Side-chain changes in a nanobody against a Hyphomicrobiales DUF2147 domain-containing protein

Target sequence: MSNLLRTIASVGVAALCGLAPVASYAATAQSLGTYQTTDRKMDFALALCGNSGKELCVTLAAARGDADTPQTHQFIGKYVVDHAKPSGKNTWKGSMTVQGYTMNGTLTLKPGVNFVMHGCAYVVVCNDFTLIPALQ

Starting nanobody (VHH): QVQLVETGGGLVQPGGSLRLSCTASGFPFFMFRMTWYRQAPGKQRELVAVISPLEGTTNYTDSVRGRFTISRDNTKNMVYLQMNSLKPEDTAVYYCNVGGGNSWGQGTQVTVSS

Predicted structure:
Amino acid sequence: MSNLLRTIASVGVAALCGLAPVASYAATAQSLGTYQTTDRKMDFALALCGNSGKELCVTLAAARGDADTPQTHQFIGKYVVDHAKPSGKNTWKGSMTVQGYTMNGTLTLKPGVNFVMHGCAYVVVCNDFTLIPALQ
Amino acid sequence: QVQLVETGGGLVQPGGSLRLSCTASGFPFFMFRMTWYRQAPGKQRELVAVISPLEGTTNYTDSVRGRFTISRDNTKNMVYLQMNSLKPEDTAVYYCNVGGGNSWGQGTQVTVSS
């Protein structure tokens, strides 16, 4: 601990008396909330991610009841959407991986209202899948 | 690739029943709306029944409402059509479909005749 500047390279502190370097904070994912399937049996955590902090990451956070199959359970804690690129206000484009299948599509968030995944398998088989805010 | 395989068709007398099955693969089945269509000879393919993802909210064309029941099993990737009180006008090839897409199976023939 011979150098005060070392204490600033991580979380939470640009605490220097008059000679502070620019503190480097590790980028943290900004939560956009938890959204559920309409039967409320699966929970998805939405977060901004990536170096820009503007990409979308979606994690399968939980599954319950008959939604908690072996095929689903193995993906709890893993990305369904991995760094989808922004394409507009609260809108992203990217790949979604569900049950081992990859779909491409558009993701649209209406905060506090819904999150819609418009995904296409094999280009032409397309569908909307709507998530709703988790009950808190 | 999307694969849809219809089974359970056959010859049945008027007033009889049949249960059609569709096995689906190649996509995350539980997320998709599933539909039964039918096509009689010389006619356009027509919608019969639809079931939403997850909770399975259903809707039917008027000519089958109250006689046909669509259901799904998201653990088996299957959709079913229970057809009761069959009439000669129900004679057609029946197809399942995903998301209104252009992927079709071979269909299964239903013939209602004495």
């Amino acid at each position: 601990m011979s150098n005060l500047l070392r204490t600033i390279a991580s979380v939470g502190v640009a605490a220097l008396c008059g000679l502070a370097p620019v503190a480097s904070y590790a980028a943290t994912a900004q939560s956009l909330g938890t959204y559920q399937t309409t039967d409320r049996k699966m929970d998805f955590a939405l977060a901004l991610c990536g170096n820009s902090g503007k990409e979308l990451c979606v994690t399968l956070a939980a599954a319950r009841g008959d939604a908690d199959t072996p095929q689903t359970h193995q993906f709890i804690g893993k990305y369904v959407v991995d760094h989808a690129k922004p394409s507009g206000k609260n809108t992203w484009k990217g790949s979604m991986t569900v049950q081992g299948y990859t779909m491409n599509g558009t993701l649209t968030l209406k905060p506090g209202v819904n999150f819609v995944m418009h995904g296409c398998a094999y280009v032409v088989v397309c569908n909307d899948f709507t998530l709703i805010p988790a009950l808190q | 690739q999307v694969q849809l395989v219809e089974t359970g068709g056959g010859l049945v007398q008027p007033g009889g029943s049949l249960r059609l099955s569709c096995t689906a693969s190649g996509f995350p089945f539980f997320m998709f709306r599933m539909t039964w269509y039918r096509q009689a000879p010389g006619k356009q393919r027509e919608l019969v029944a639809v079931i939403s993802p997850l909770e399975g909210t259903t809707n039917y064309t008027d000519s089958v409402r109250g006689r046909f029941t669509i259901s799904r099993d998201n653990t088996k990737n299957m959709v079913y059509l229970q057809m009761n009180s069959l009439k000669p006008e129900d004679t057609a090839v029946y197809y399942c479909n995903v998301g209104g897409g252009n992927s079709w199976g071979q269909g299964t023939q239903v013939t209602v005749s004495s």

The site is a largely hydrophobic patch of strands and adjoining loops. The nanobody's CDR1 lies across target Val98, Met103 and Phe129, CDR2 meets the target loop from Thr37 to Asp39, and the N-terminus rests against target Tyr122. Numbering is sequential along each chain, with no antibody scheme. All structures and binding changes here are computed predictions, not experimental observations.

1. With Met31→Phe in CDR1, predicted binding weakens. The methionine lies against target Val98, Met103 and Phe129 and makes a backbone hydrogen bond to Asn127. The mutant cannot be placed reliably, so contacts do not explain the loss.

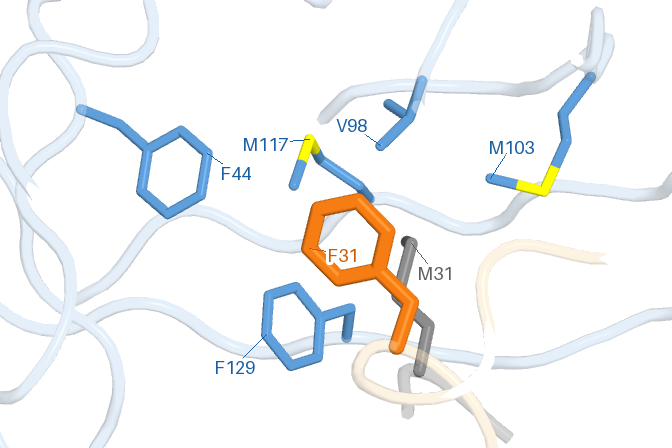
Met31→Phe near target Val98, Met103 and Phe129, with the old side chain gray, the new one orange and target residues blue. These views use one predicted model apiece and draw its polar contacts as dashes; the text counts only contacts that most of the models share.

2. For the Phe27→Asp and Phe30→Arg mutant, the computed affinity declines. In CDR1, Phe27 only grazes the target, but Phe30 sits against target Met42, Val98, Gln99 and Phe129. No clear binding mode emerges. A charge probably suits that greasy patch poorly, though either change could be responsible.

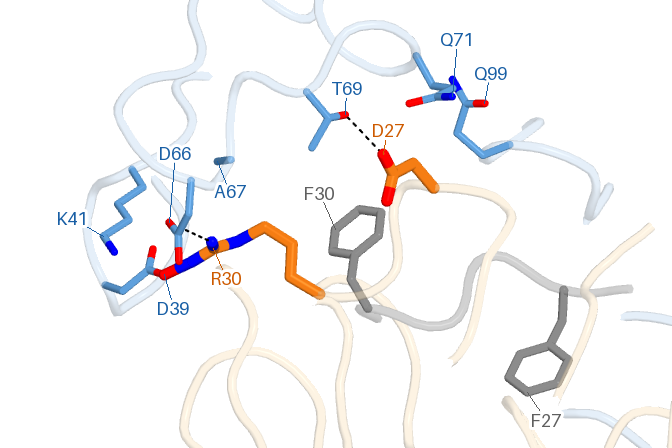
Phe27→Asp and Phe30→Arg, with target Asp39, Lys41, Asp66 and Gln99.

3. Under Pro28→Ile and Met31→Leu, the modelled affinity moves downward. Pro28 contacts target Val98, Tyr101 and Met103, a surface it partly shares with Met31. The new contacts are uncertain, but both replacements are nonpolar, which suggests that shape matters as well as hydrophobicity.

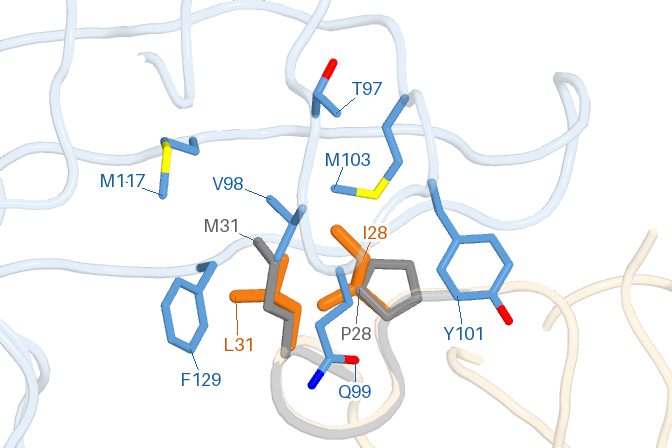
Pro28→Ile and Met31→Leu overlaid on the parent pose, with target Val98, Tyr101, Met103 and Phe129.

4. Given Phe27→Leu in CDR1 and Ser103→Gln in CDR3, the model expects improved binding. Position 27 trades glancing contact with target Tyr101 and Ala121 for equally light contact with Tyr101 and Val125. The serine brushes target Val125, while the glutamine has no lasting partner. These small differences do not explain the gain. Both changes enter the parent sequence, the best design so far.

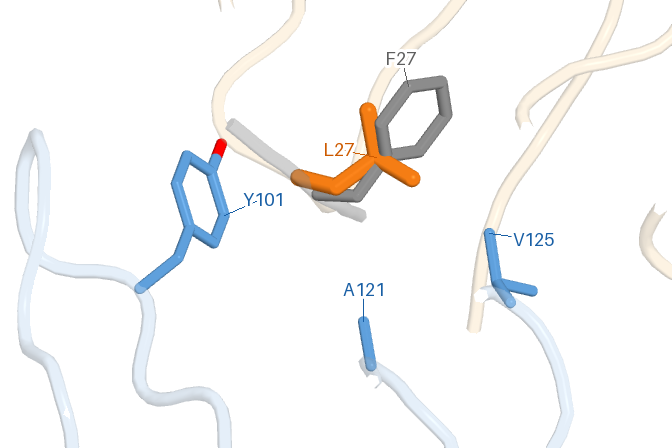
Phe27→Leu beside target Tyr101, Ala121 and Val125.

5. Per the model, binding after Phe29→Leu and Phe32→Leu moves sharply downward relative to the parent sequence. Phe29 only skims target Gln99, whereas Phe32 presses against target Met103, Val125 and Asn127. Losing the latter ring seems the likelier cause, but the changes are not separated and the mutant's placement is unresolved.

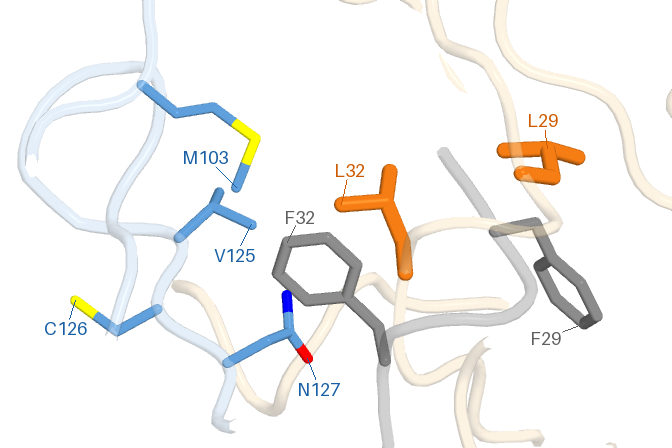
Phe29→Leu and Phe32→Leu, with target Met103, Val125, Cys126 and Asn127.

6. After Met31→Phe in CDR1 and Glu55→Gly in CDR2, the binder shows a large predicted gain in affinity. Phe31 keeps the backbone bond to target Asn127 and nestles among Met96, Met103, Met117, Gly119, Asn127 and Phe129. Glu55 by now only brushes target Lys41, and the glycine makes no stable contact. Binder Phe32 also picks up target Cys126, binder Arg33 gains a hydrogen bond to target Asn127, and binder Leu54 leaves target Asp39. The ring appears to fill a methionine-lined pocket, yet the same change loses in mutant 1, so any benefit presumably depends on Gly55, the changes from mutant 4, or both. Phe31 and Gly55 are carried forward.

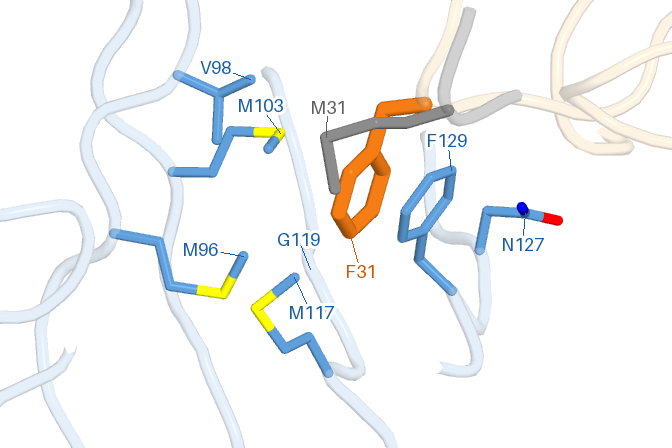
Met31→Phe among target Met96, Met103, Met117 and Phe129.

7. With Gly99→Pro in CDR3, predicted binding improves. The glycine grazes target Cys126, and the proline extends that light contact from Val124 through Asn127. Proline restricts the backbone, so it may hold the loop in a suitable shape. It joins the parent sequence.

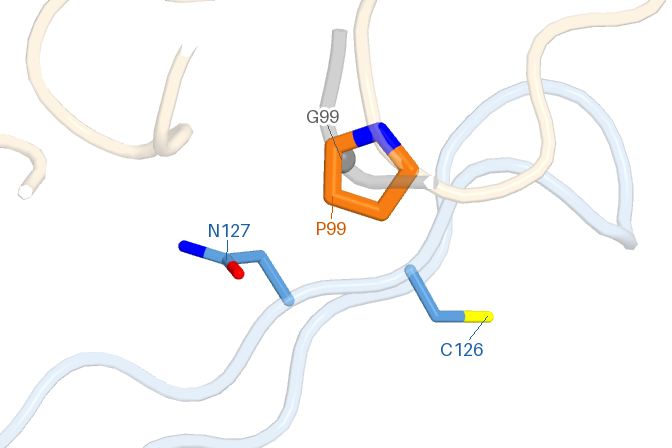
Gly99→Pro beside target Cys126 and Asn127.

8. For the Pro28→Met mutant, the computed affinity declines steeply. The proline fits against target Val98, Tyr101 and Met103, while the mutant has no dependable docking. A long, flexible side chain probably reproduces neither that compact fit nor the backbone constraint.

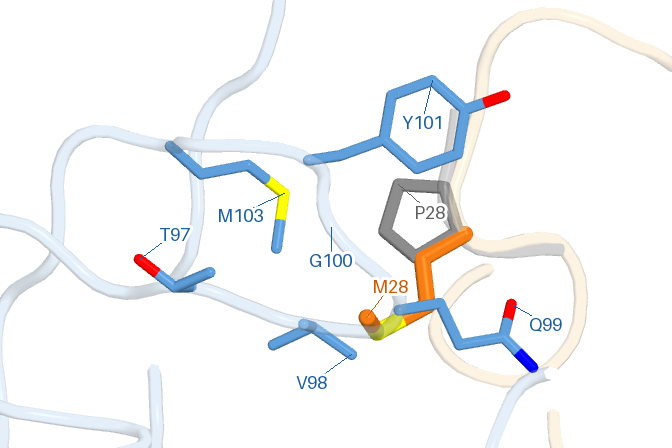
Pro28→Met overlaid on the parent pose, with target Val98, Tyr101 and Met103.

9. Under Phe31→Leu and Leu54→Ile, the modelled affinity moves far downward. This removes the ring from the methionine pocket and shifts the branch point of a CDR2 side chain resting on target Thr37 and Phe129. The resulting geometry is uncertain, and either change might contribute.

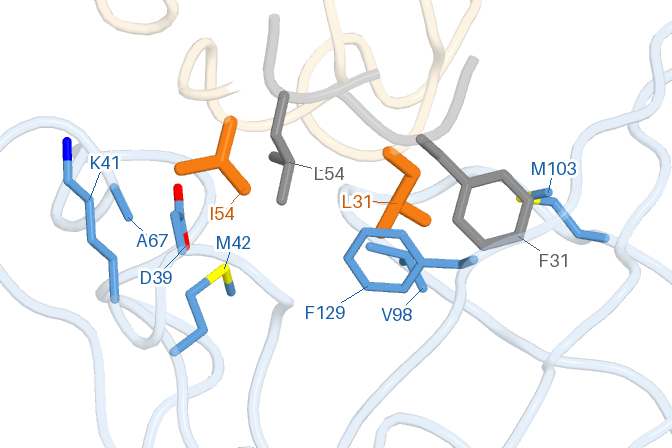
Phe31→Leu and Leu54→Ile, with target Met42, Val98, Met103 and Phe129.

10. Given Phe31→Leu alone, the model expects greatly diminished binding. This change is therefore enough for a large loss without Ile54. No trustworthy complex results, but leucine is plausibly too small to span target Met96, Met117 and Phe129 as the flat ring does.

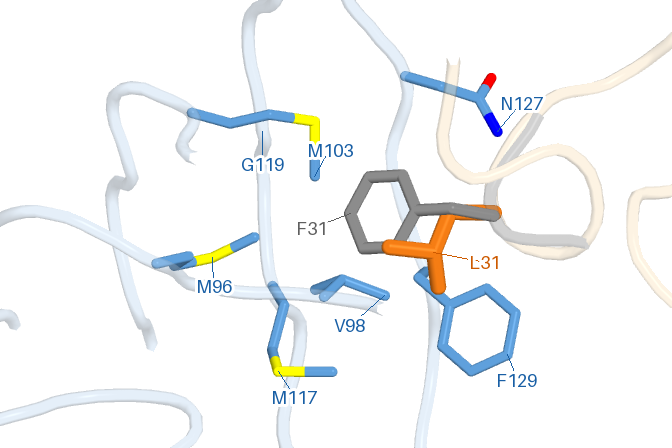
Phe31→Leu overlaid on the parent pose, with target Met96, Met103, Met117 and Phe129.

11. Per the model, binding after Leu27→Ile moves neither up nor down appreciably. Leucine skims target Tyr101 and Val125, and isoleucine skims Tyr101, Ala121 and Tyr122. Such peripheral contact seems to tolerate either isomer. The parent sequence keeps Leu27.

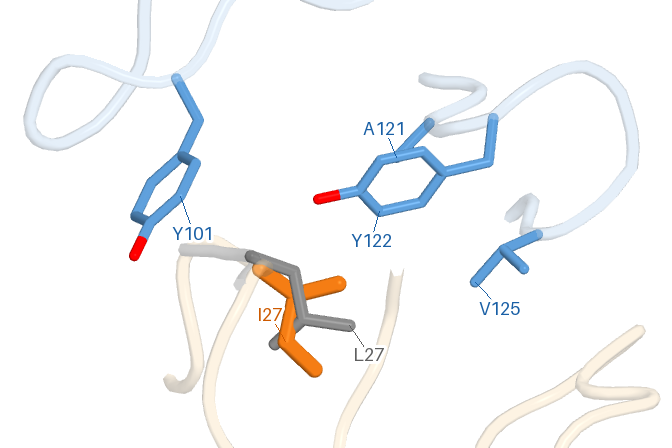
Leu27→Ile near target Tyr101, Ala121, Tyr122 and Val125.

12. After Gly26→Trp in CDR1, the binder shows a large predicted loss in affinity. The glycine makes a backbone hydrogen bond to target Tyr122, and the mutant finds no well-defined position. The indole may lack room, or the loop may need backbone angles that favor glycine.

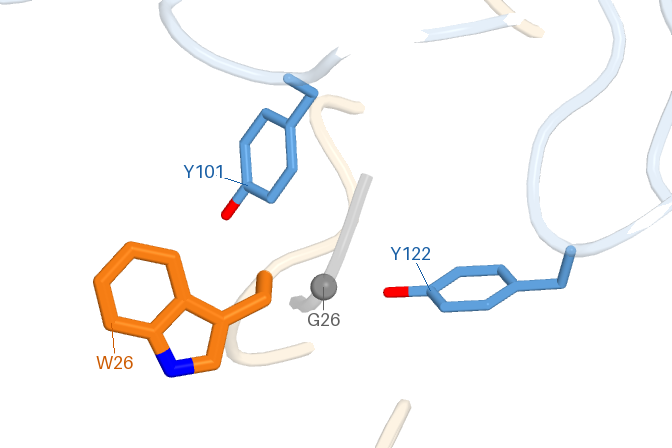
Gly26→Trp overlaid on the parent pose, with target Tyr101 and Tyr122.

13. With Phe30→Leu and Phe32→Tyr, predicted binding weakens greatly. Leu30 keeps target Met42 and makes a backbone hydrogen bond to Gln99, but gives up the ring's packing against Val98, Gln99 and Phe129. Tyr32 retains the old packing and adds hydrogen bonds to the target backbone at Ala121 and Val125. Neighboring CDR1 residues also gain contacts with target Val98 and Gln99. These additions may fail to repay the lost packing or the cost of stripping water from a hydroxyl.

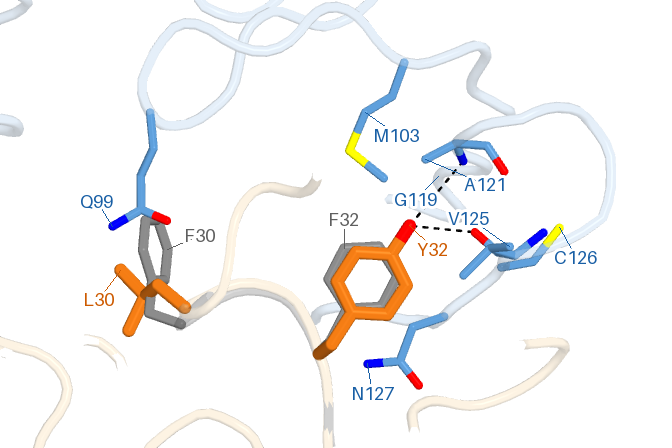
Phe30→Leu and Phe32→Tyr, with target Gln99, Met103, Ala121 and Val125.

14. For the Phe29→Ala and Gly100→Leu mutant, the computed affinity declines sharply. Phe29 has only marginal contact with target Gln99, as does CDR3's Gly100 with target Val124 and Val125. With the mutant's placement unclear, the contacts explain little, though altered loop shape is possible.

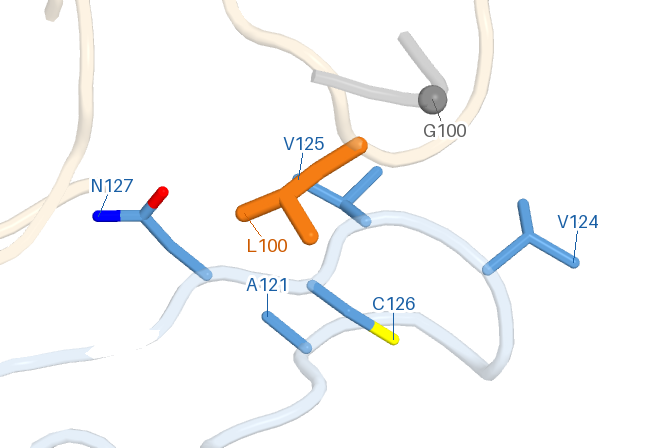
Gly100→Leu overlaid on the parent pose, with target Val124, Val125 and Cys126.

15. Under Arg33→Ser in CDR1 and Gly101→Leu in CDR3, the modelled affinity moves steeply downward. The serine just reaches target Asn127, without the arginine's hydrogen bond. Leu101 settles against target Val125, but the binder's own Val98 loses that contact. The leucine thus seems to exchange one contact for another while the lost bond goes unreplaced.

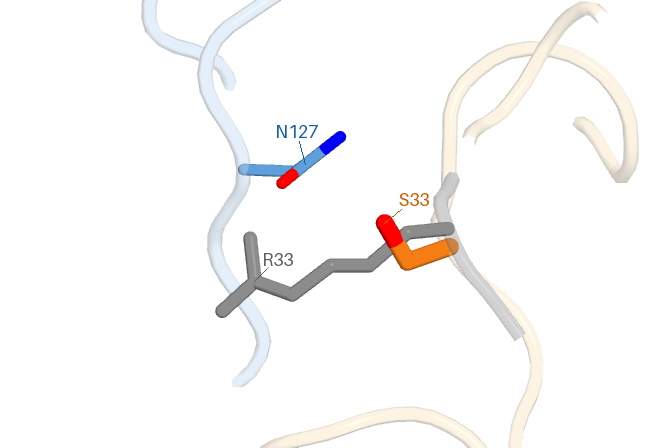
Arg33→Ser beside target Asn127.

16. Given Pro28→Asp, the model expects much diminished binding. The mutant's contacts cannot be assigned, but the parent arrangement would put a carboxylate against target Val98, Tyr101 and Met103. Since methionine also loses heavily, the missing proline probably matters in addition to the charge.

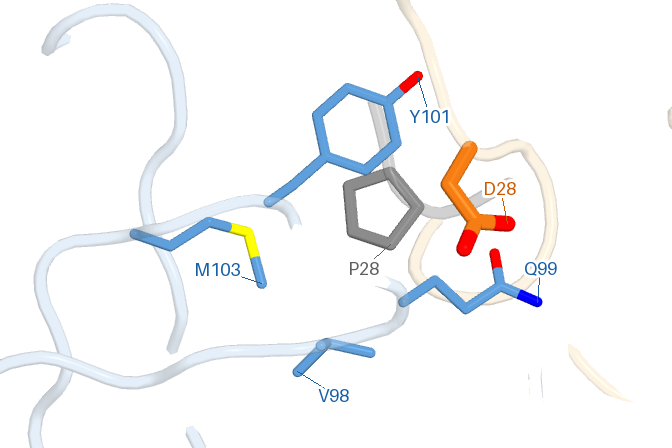
Pro28→Asp overlaid on the parent pose, with target Val98, Tyr101 and Met103.

17. Per the model, binding after Arg33→Glu and Leu54→Asn falls far below that of the parent sequence. One change reverses the charge next to target Asn127, and the other puts an amide where leucine meets target Thr37 and Phe129. Either could plausibly hurt, and there is no reliable structure to distinguish them.

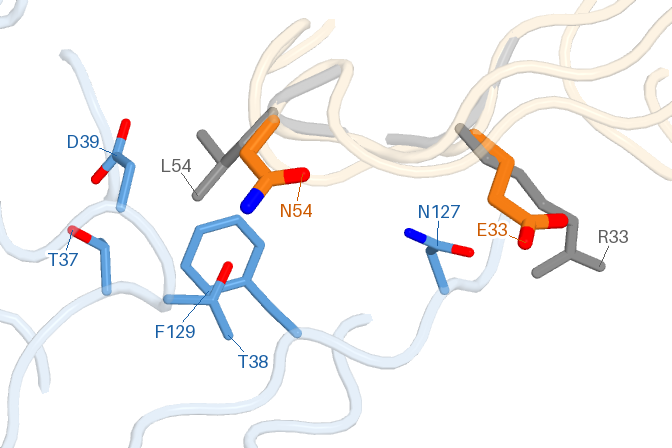
Arg33→Glu and Leu54→Asn overlaid on the parent pose, with target Thr37, Asn127 and Phe129.

18. After Leu27→Trp and Arg33→Asn, the binder shows a large predicted loss in affinity. Tryptophan may crowd the edge where leucine brushes target Tyr101 and Val125, and asparagine may be too short to bond with target Asn127. Both ideas are tentative because the bound arrangement is unresolved.

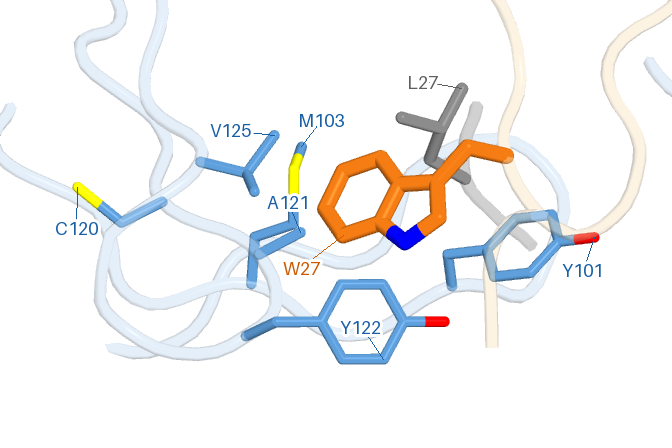
Leu27→Trp overlaid on the parent pose, with target Tyr101, Ala121, Tyr122 and Val125.

The best design is mutant 7, which carries Phe27→Leu, Met31→Phe, Glu55→Gly, Gly99→Pro and Ser103→Gln. It is predicted to bind far better than the starting nanobody, with a confidently modelled interface.

Final sequence: QVQLVETGGGLVQPGGSLRLSCTASGLPFFFFRMTWYRQAPGKQRELVAVISPLGGTTNYTDSVRGRFTISRDNTKNMVYLQMNSLKPEDTAVYYCNVPGGNQWGQGTQVTVSS

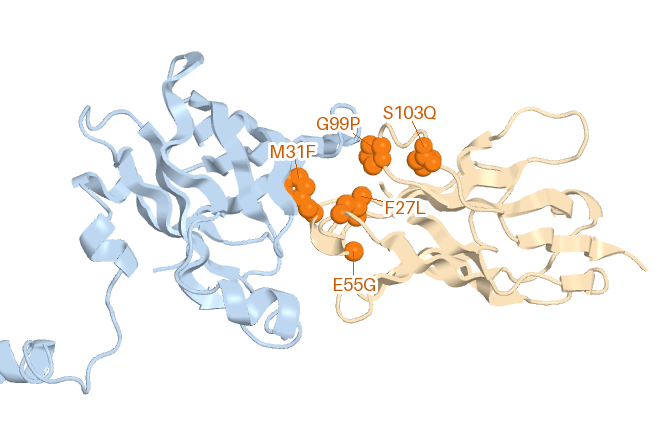
The final complex, with the target pale blue, the binder pale orange and side chains that differ from the start as orange spheres.

The predictions favor a binder whose CDR1 lays a compact proline at 28 and phenylalanines at 30, 31 and 32 across the target's hydrophobic strands. Phe31 occupies the methionine pocket, although it is favored only in a background that also has Leu27, Gly55 and Gln103. Around this core, the preferred design keeps Gly26 bonded to target Tyr122, Arg33 bonded to target Asn127, and nonpolar Leu54 against target Phe129. Proline is favored at binder position 99, and position 27 accepts leucine or isoleucine. The evidence for positions 30, 32, 33 and 54 comes only from paired changes and is less certain.

The predictions argue against replacing Pro28, shrinking the CDR1 rings, putting charge on the hydrophobic patch, or adding bulk at Gly26. Extra hydrogen bonds at the expense of aromatic packing also look like a poor trade on this surface.